A minibinder for an Actinomycetes MarR family transcriptional regulator

The starting design is an 89-residue helical minibinder that lays its second helix across a mostly helical surface of its target, a MarR family transcriptional regulator from Actinomycetes.

Starting binder: GRSVDSLLARFTPEQLQILSYYFDALVDHAAARLRAARRALAEAIEEGEGDEEENEEEAEEIEEEARAVAALERFAQRLRRAVQRVLAQ

Target: MTRPARPARSRRAASEGGGEDSDAFDAVIHAPQRLRICAMLDAVTHIEFSLVQERLGVSASVLSKHVSVLMDAGYVEQRKAVRDTRQRVWLELTAEGRAAYRGHVAALRKIVDQSPE

The predicted pose of the binder on its target:
């Protein structure tokens, strides 16, 4: 027997998000573009502003407005870093924002799971 | 494809809008994870991490996931369009 076991690659253990009674509809997050922004930010540690803009297909002005709403709620932070003499803007969820997003999605999922049959 | 039609028959217009937002979010989450996985694998290959078989197996898993994400995205797009038509009535 010479076939090696499939080696484990470094993986993120990102599935331990549950168990609290904080599943609540969140009107700040429940907007088409803000929900999508939060979804992308929950999937990764941080993401560049321009990539979010590209995925949403909106102007920088429109994205900046949505980001400002999320920042005012305490859900998102914006970071600037200089790399290769260029300024790059990064977005990430705060701990509060991640919890609010996941609670909102759980509330939506309950609606999906409740078939009106 | 009749799963969109079955949702249209089972849920109110308000519930359908919620479902559409939910699936759009699922697609974006999955696409972001897929993009991160591709970047991580490309970086690992450039740095010489893992052996060739290891990296090929991961690349294959990523492409399988890419097909699943694409199918989910097509479903979400069909649902969004159908819901927009219902809400425009």

Early in helix 2, binder Ile18, Leu19 and Tyr22 cover a patch formed by target Val105, Leu108, Arg109 and Val112, while binder Tyr21 rests on target His30 and Pro32. Midway along, binder Asp28 forms salt bridges with target Arg36 and Arg55, binder His29 hydrogen-bonds to target Asp42, and binder Ala32 touches target Met40. From helix 3, binder Glu73 also pairs with target Arg55.

All structures and outcomes here come from computation, with nothing measured in an assay. Each mutant is built from and compared with the parent sequence, meaning the best design so far. Residues belong to the binder unless marked as the target's.

With Arg33→Asp + Glu61→Gln, the predicted verdict for binding is a large impairment. Arg33 in helix 2 lies against target Ala43, whereas Glu61 in helix 3 has no stable target contact. The mutant cannot be placed reliably. An acid near target Asp42 may be unwelcome, but the two mutations cannot be judged separately. The parent sequence stays.

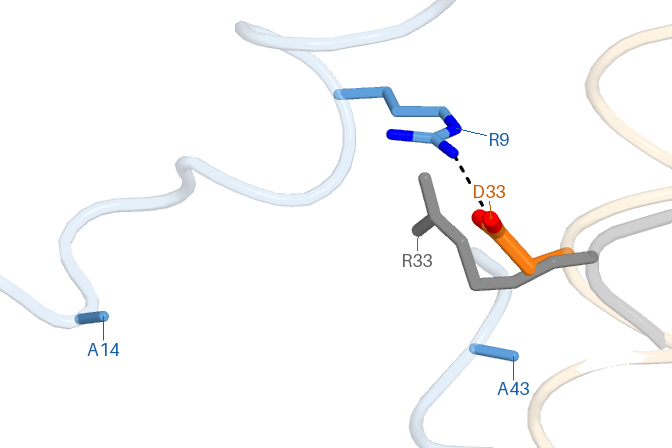
Arg33→Asp with target Arg9, Ala14 and Ala43, showing the old side chain in gray, the new one in orange and target residues in blue. Each close-up shows one of several predicted models, with close polar atoms joined by dashes; some don't hold up in repeat predictions, and the text doesn't count them.

As for Asp28→Gly, the binder is predicted to end up binding far worse, and the mutation is dropped. Glycine removes the carboxylate that pairs with target Arg36 and Arg55, and no dependable binding position remains. Those salt bridges probably anchor the helix, which flexible glycine may also weaken.

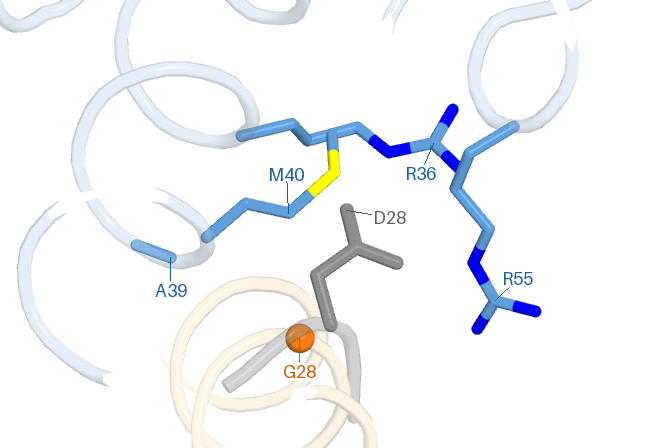
Asp28→Gly laid onto the parent's pose, with target Arg36, Ala39, Met40 and Arg55.

The computed effect of Leu41→Ala on binding, judged against the parent sequence, is about neutral. Neither side chain engages the target consistently from this point farther along helix 2, so trimming it presumably costs the interface little. Leucine is retained.

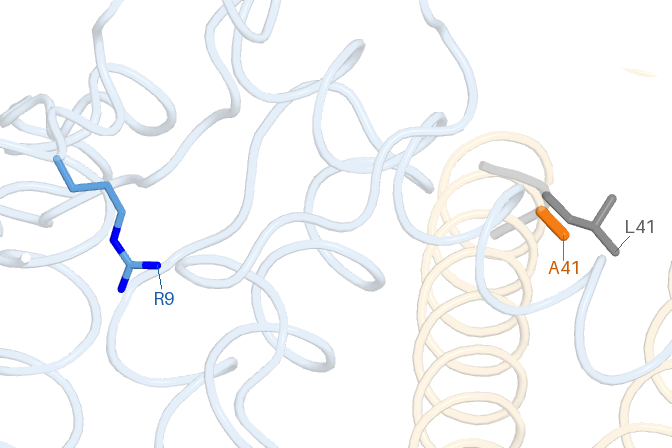
Leu41→Ala with target Arg9.

If Tyr21→Val + Asp28→Trp is applied, binding is expected to go down sharply. The mutant gives up both the ring lying on target His30 and Pro32 and the acid facing target Arg36 and Arg55, and its placement is uncertain. Either loss could matter, as could the bulk of tryptophan in the middle of the interface. Neither mutation is kept.

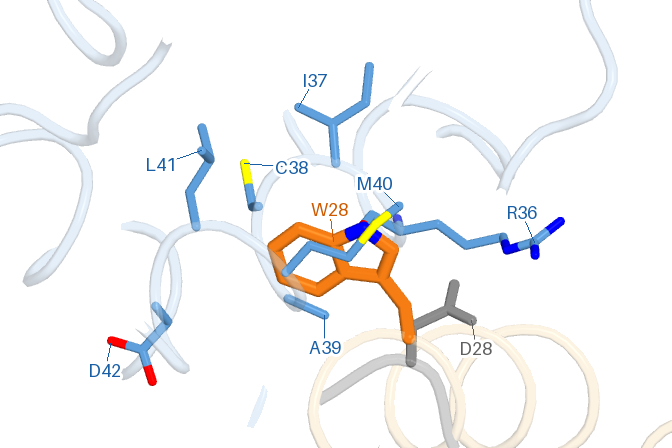
Asp28→Trp laid onto the parent's pose, with target Arg36 through Asp42.

Benchmarked against the parent sequence, Ile18→Trp + Glu73→Arg ranks lower for predicted binding and is set aside. Ile18 ordinarily touches target Leu108, and Glu73 pairs with target Arg55. The new contacts cannot be read with confidence. Putting arginine opposite arginine is a plausible cost, though the larger ring at position 18 is not ruled out.

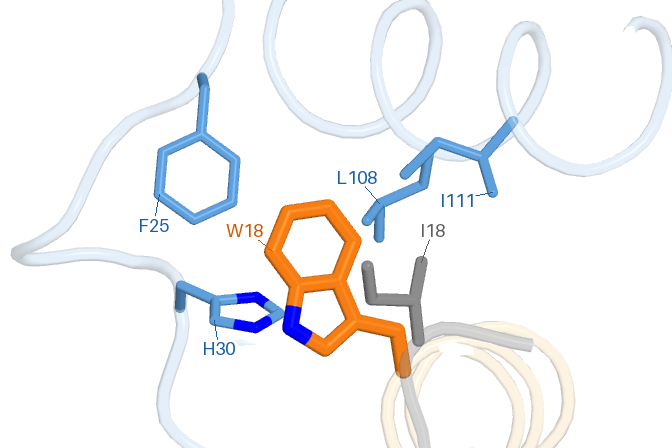
Ile18→Trp with target Phe25, His30, Leu108 and Ile111.

If Tyr21→Trp is introduced, the modelled verdict for binding is an improvement. Tryptophan keeps tyrosine's contacts with target His30 and Pro32 and adds target Ala31, suggesting that the broader ring better covers this junction of loop and helix. Elsewhere, Arg39 gains a salt bridge to target Glu48. This mutant becomes the parent sequence.

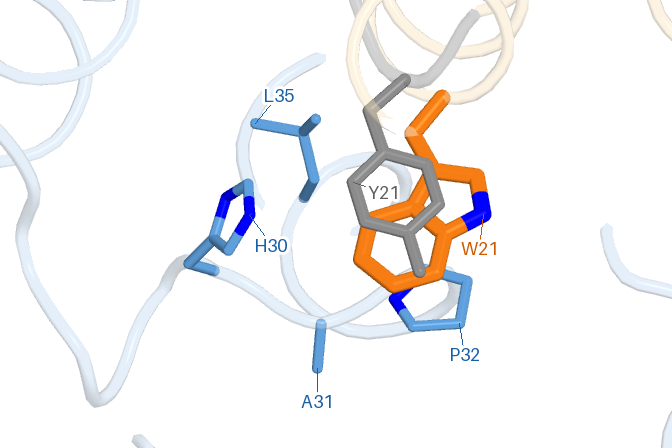
Tyr21→Trp with target His30, Ala31, Pro32 and Leu35.

With Val27→Ile + Glu73→Lys, the binder ends up with much weaker predicted binding. Val27 grazes target Arg55 and Glu73 forms a salt bridge with it, but neither replacement holds a target contact. The binder shifts, so that Asp28 loses its packing against target Arg36 and Met40, and Ala32 leaves that methionine too. Charge reversal is a likely cause, although it is not tested alone. Both mutations are discarded.

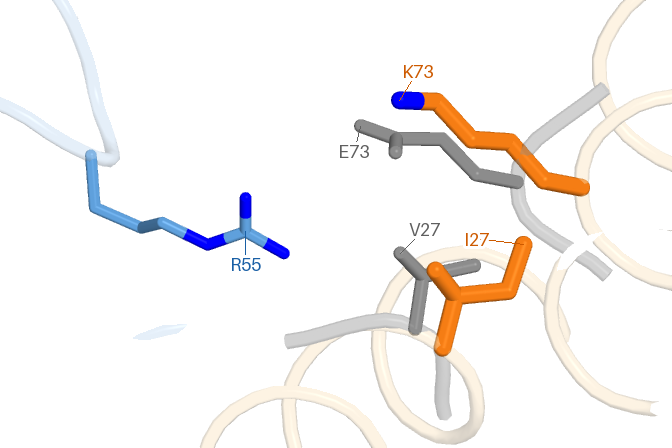
Val27→Ile + Glu73→Lys with target Arg55.

The effect of Ala32→Val on predicted binding is a large improvement. Alanine reaches only target Met40, while valine also meets target Ala43, Val44 and Ile47. Its branched side chain appears to fill a hydrophobic hollow that alanine leaves partly empty. The gain comes even though Arg39 loses its salt bridge to target Glu48. Val32 joins Trp21 in the parent sequence.

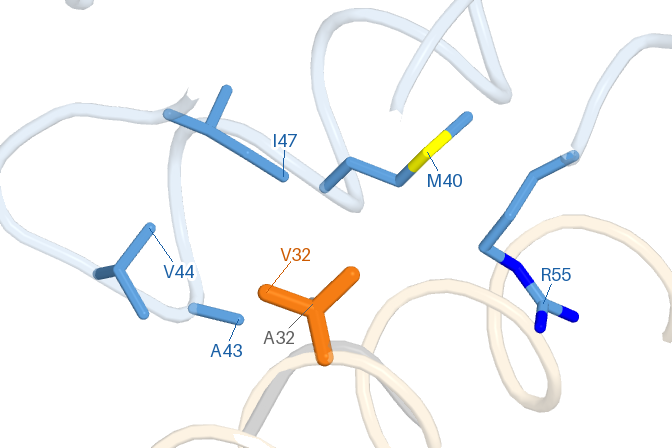
Ala32→Val with target Met40, Ala43, Val44, Ile47 and Arg55.

If Asp24→Glu + Arg39→Leu is applied, computed binding stays roughly flat. Asp24 lies against target Arg36, which the longer glutamate only brushes, and position 39 has no lasting contact either way. Trp21 loses target Ala31, while Arg80 is no longer close to the like charge of target Arg36. These small changes may offset each other, and the parent sequence stands.

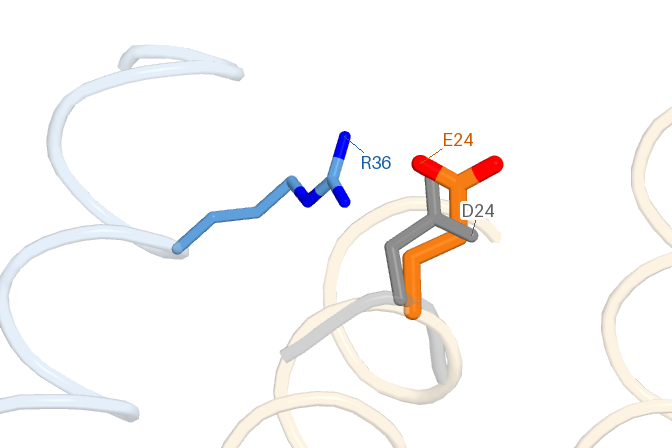
Asp24→Glu with target Arg36.

Set against the parent sequence, Ile18→Trp alone ranks about equally for predicted binding. The ring keeps target Leu108, adds packing with target His30 and Ile111, and hydrogen-bonds to that histidine. However, the binder shifts and Asp24 loses target Arg36, perhaps cancelling the benefit. This tolerance points toward Glu73→Arg as the trouble in the earlier pairing, though the parent sequence has since changed. Ile18 stays.

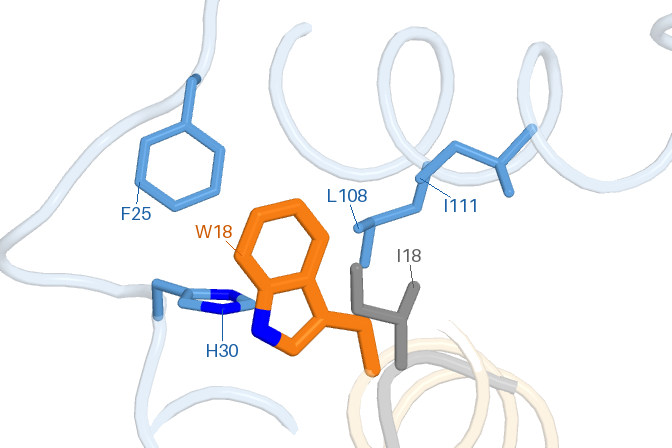
Ile18→Trp with target Phe25, His30, Leu108 and Ile111.

For His29→Glu, the predicted verdict is a severe impairment of binding. Glutamate still lies against target Ala39 and Ala43, but histidine's hydrogen bond to target Asp42 gives way to a close approach of negative charges. Repulsion is the likely cost, and new packing of Tyr22 against target Leu108 and Val112 does not make up for it. Histidine is kept.

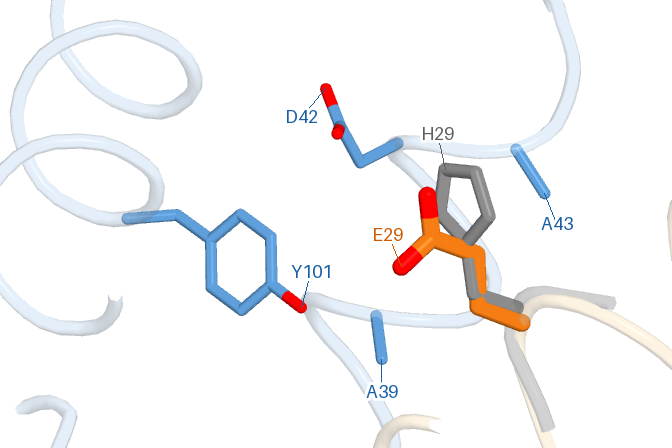
His29→Glu with target Ala39, Asp42, Ala43 and Tyr101.

As for Asp28→Glu + Arg35→Glu, the binder is modelled as binding worse, and the pair is dropped. Glu28 preserves the salt bridges to target Arg36 and Arg55, but Glu35 loses arginine's contact with target Leu51. The binder also moves, and Asp24 slips off target Arg36. The longer acid may displace the helix, the lost packing may matter, or both.

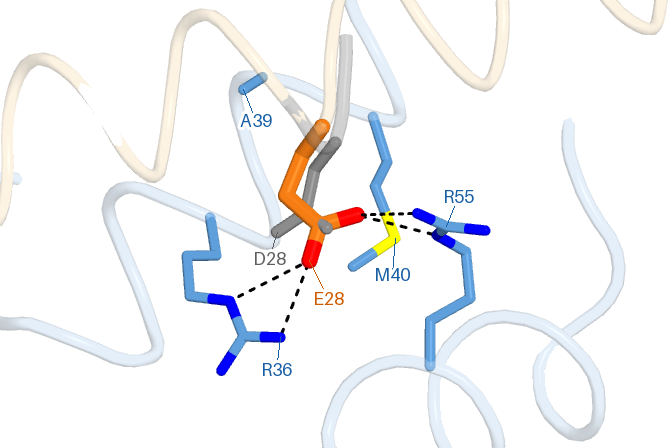
Asp28→Glu with target Arg36, Ala39, Met40 and Arg55.

Judged against the parent sequence, the predicted effect of His29→Arg on binding is about neutral. Arginine stays on target Ala39 and Ala43 and forms a salt bridge with target Asp42, but it also approaches the positive charge of target Arg102. Attraction and repulsion may roughly balance, leaving no advantage over histidine, which remains.

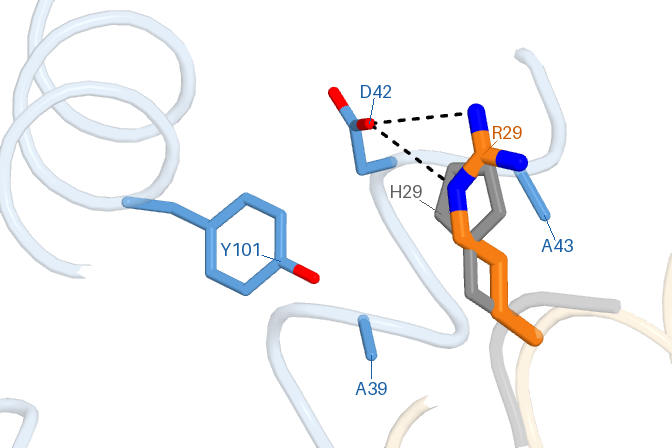
His29→Arg with target Ala39, Asp42, Ala43 and Tyr101.

If Ala25→Gly is applied, predicted binding goes down. The alanine methyl group sits against target Leu35, whereas glycine only skims target Arg36 and Ala39. Removing it probably leaves a small gap and makes the middle of helix 2 less stable. The parent sequence keeps alanine.

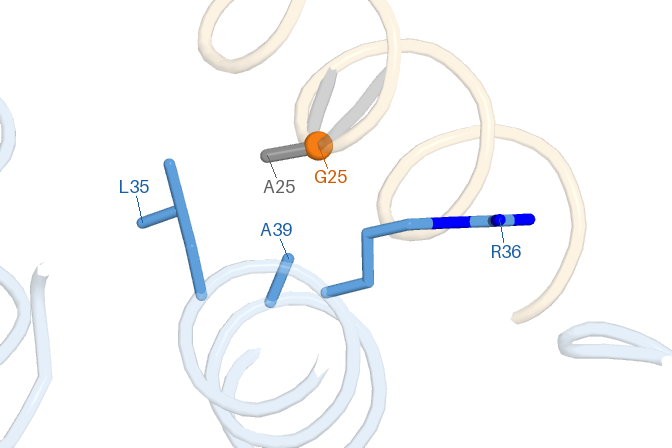
Ala25→Gly with target Leu35, Arg36 and Ala39.

Compared with the parent sequence, Arg33→Phe ranks about level for computed binding and is not adopted. Arginine's contact with target Ala43 is exchanged for packing of the ring against target Arg11 and Arg12. A positive charge therefore seems dispensable at position 33, though that does not establish that an acid is tolerated.

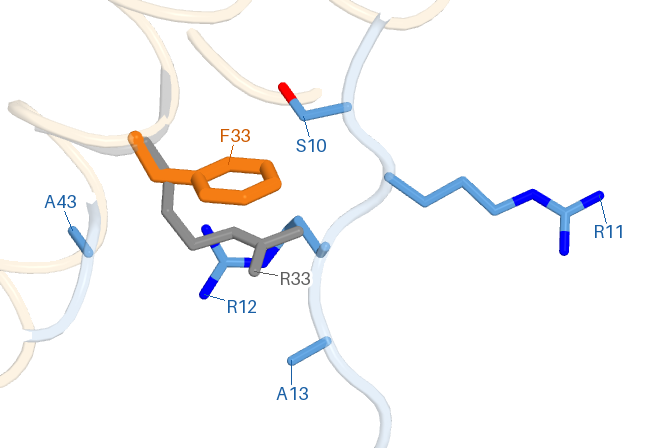
Arg33→Phe, with the parent laid onto the new pose, beside target Ser10 through Ala13 and Ala43.

If Arg80→Glu is introduced, the expected verdict for binding is essentially no change. Arg80 in helix 3 sits near target Arg36. Glutamate removes this pairing of like charges but finds no stable partner, which suggests that the original repulsion is mild. The mutation is not carried forward.

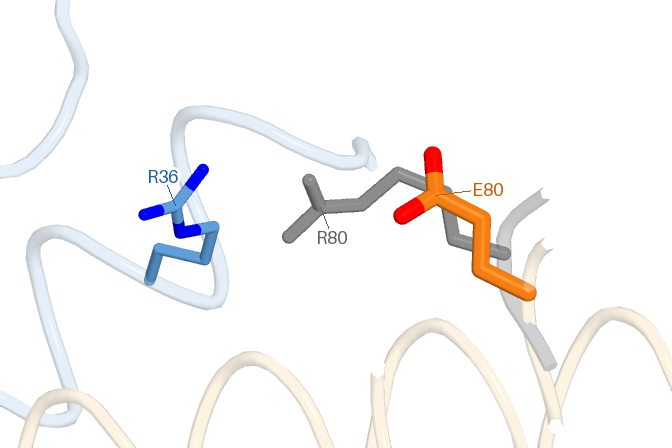
Arg80→Glu with target Arg36.

With Arg2→Leu + Phe11→His, the binder is predicted to end up binding better. Both positions are in loops, and position 2 has no persistent target contact before or after. Phe11 rests on target Ser115, whereas His11 hydrogen-bonds to the backbone of target Val112. Meanwhile, Asp24 and Arg80 both lose their proximity to target Arg36. The new hydrogen bond could secure this edge of the interface, but neither mutation is tested alone. Both enter the parent sequence.

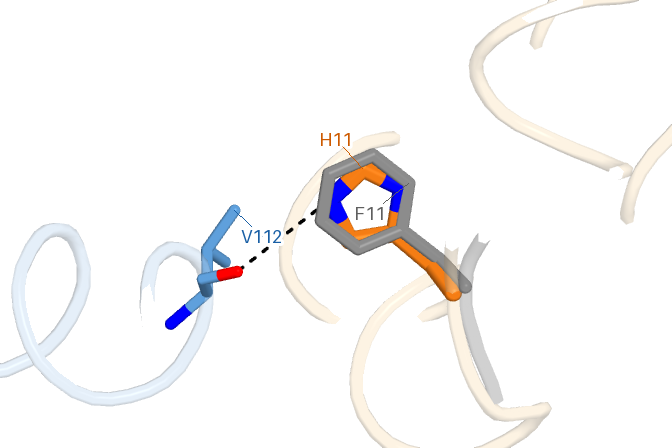
Phe11→His, with the parent laid onto the new pose, beside target Val112.

The modelled effect of Val32→Ile + Glu47→Tyr on binding is close to neutral. Isoleucine keeps valine's contacts and extends to target Leu51 and Arg55, while position 47 stays out of steady contact. His11 switches its hydrogen bond to the backbone of target Ile111, and Trp21 loses target Ala31. Valine may already fill the hollow adequately, and the parent sequence is unchanged.

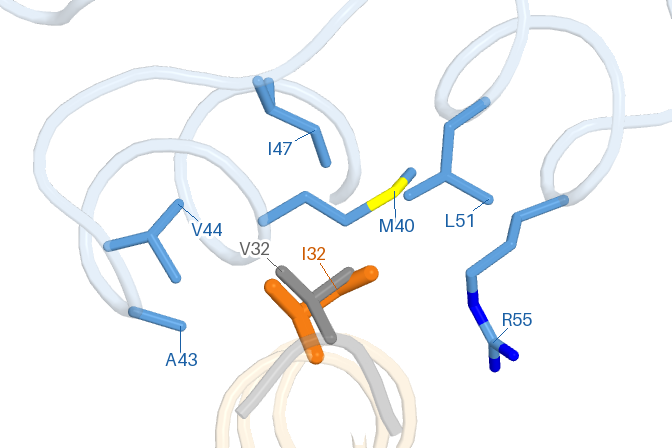
Val32→Ile with target Met40, Ala43, Val44, Ile47, Leu51 and Arg55.

The best design overall carries Arg2→Leu + Phe11→His + Tyr21→Trp + Ala32→Val. It ranks far above the start for predicted binding, and its interface is modelled with confidence.

Final binder: GLSVDSLLARHTPEQLQILSWYFDALVDHAAVRLRAARRALAEAIEEGEGDEEENEEEAEEIEEEARAVAALERFAQRLRRAVQRVLAQ

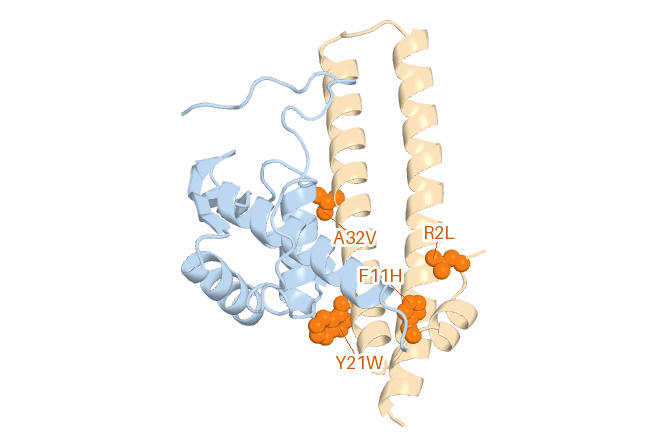
The final complex, with the target in pale blue, the binder in pale orange and side chains that differ from the start as orange spheres.

Against this target, the predictions favor a helix with hydrophobic packing on both sides of a charged center. On one side, they favor a branched nonpolar residue at position 32, facing target Met40, Ala43, Val44 and Ile47, with valine sufficient. On the other, they favor tryptophan at 21 over target His30 to Pro32 and alanine at 25 against target Leu35. Ile18, Leu19 and Tyr22 cover the target helix from Val105 to Val112. At the edge, His11 reaches the target backbone, though its benefit is seen only together with Leu2.

In the center, the predictions favor aspartate at 28 for target Arg36 and Arg55, and a hydrogen-bond donor, histidine or arginine, at 29 for target Asp42. They disfavor glycine at 25 or 28 and an acid at 29. Less certainly, because the evidence comes from paired mutations, they argue against a positive charge at 73 and acids at 33 or 35. Extra contacts from larger side chains at 18 or beyond valine at 32 bring no predicted gain in these mutants.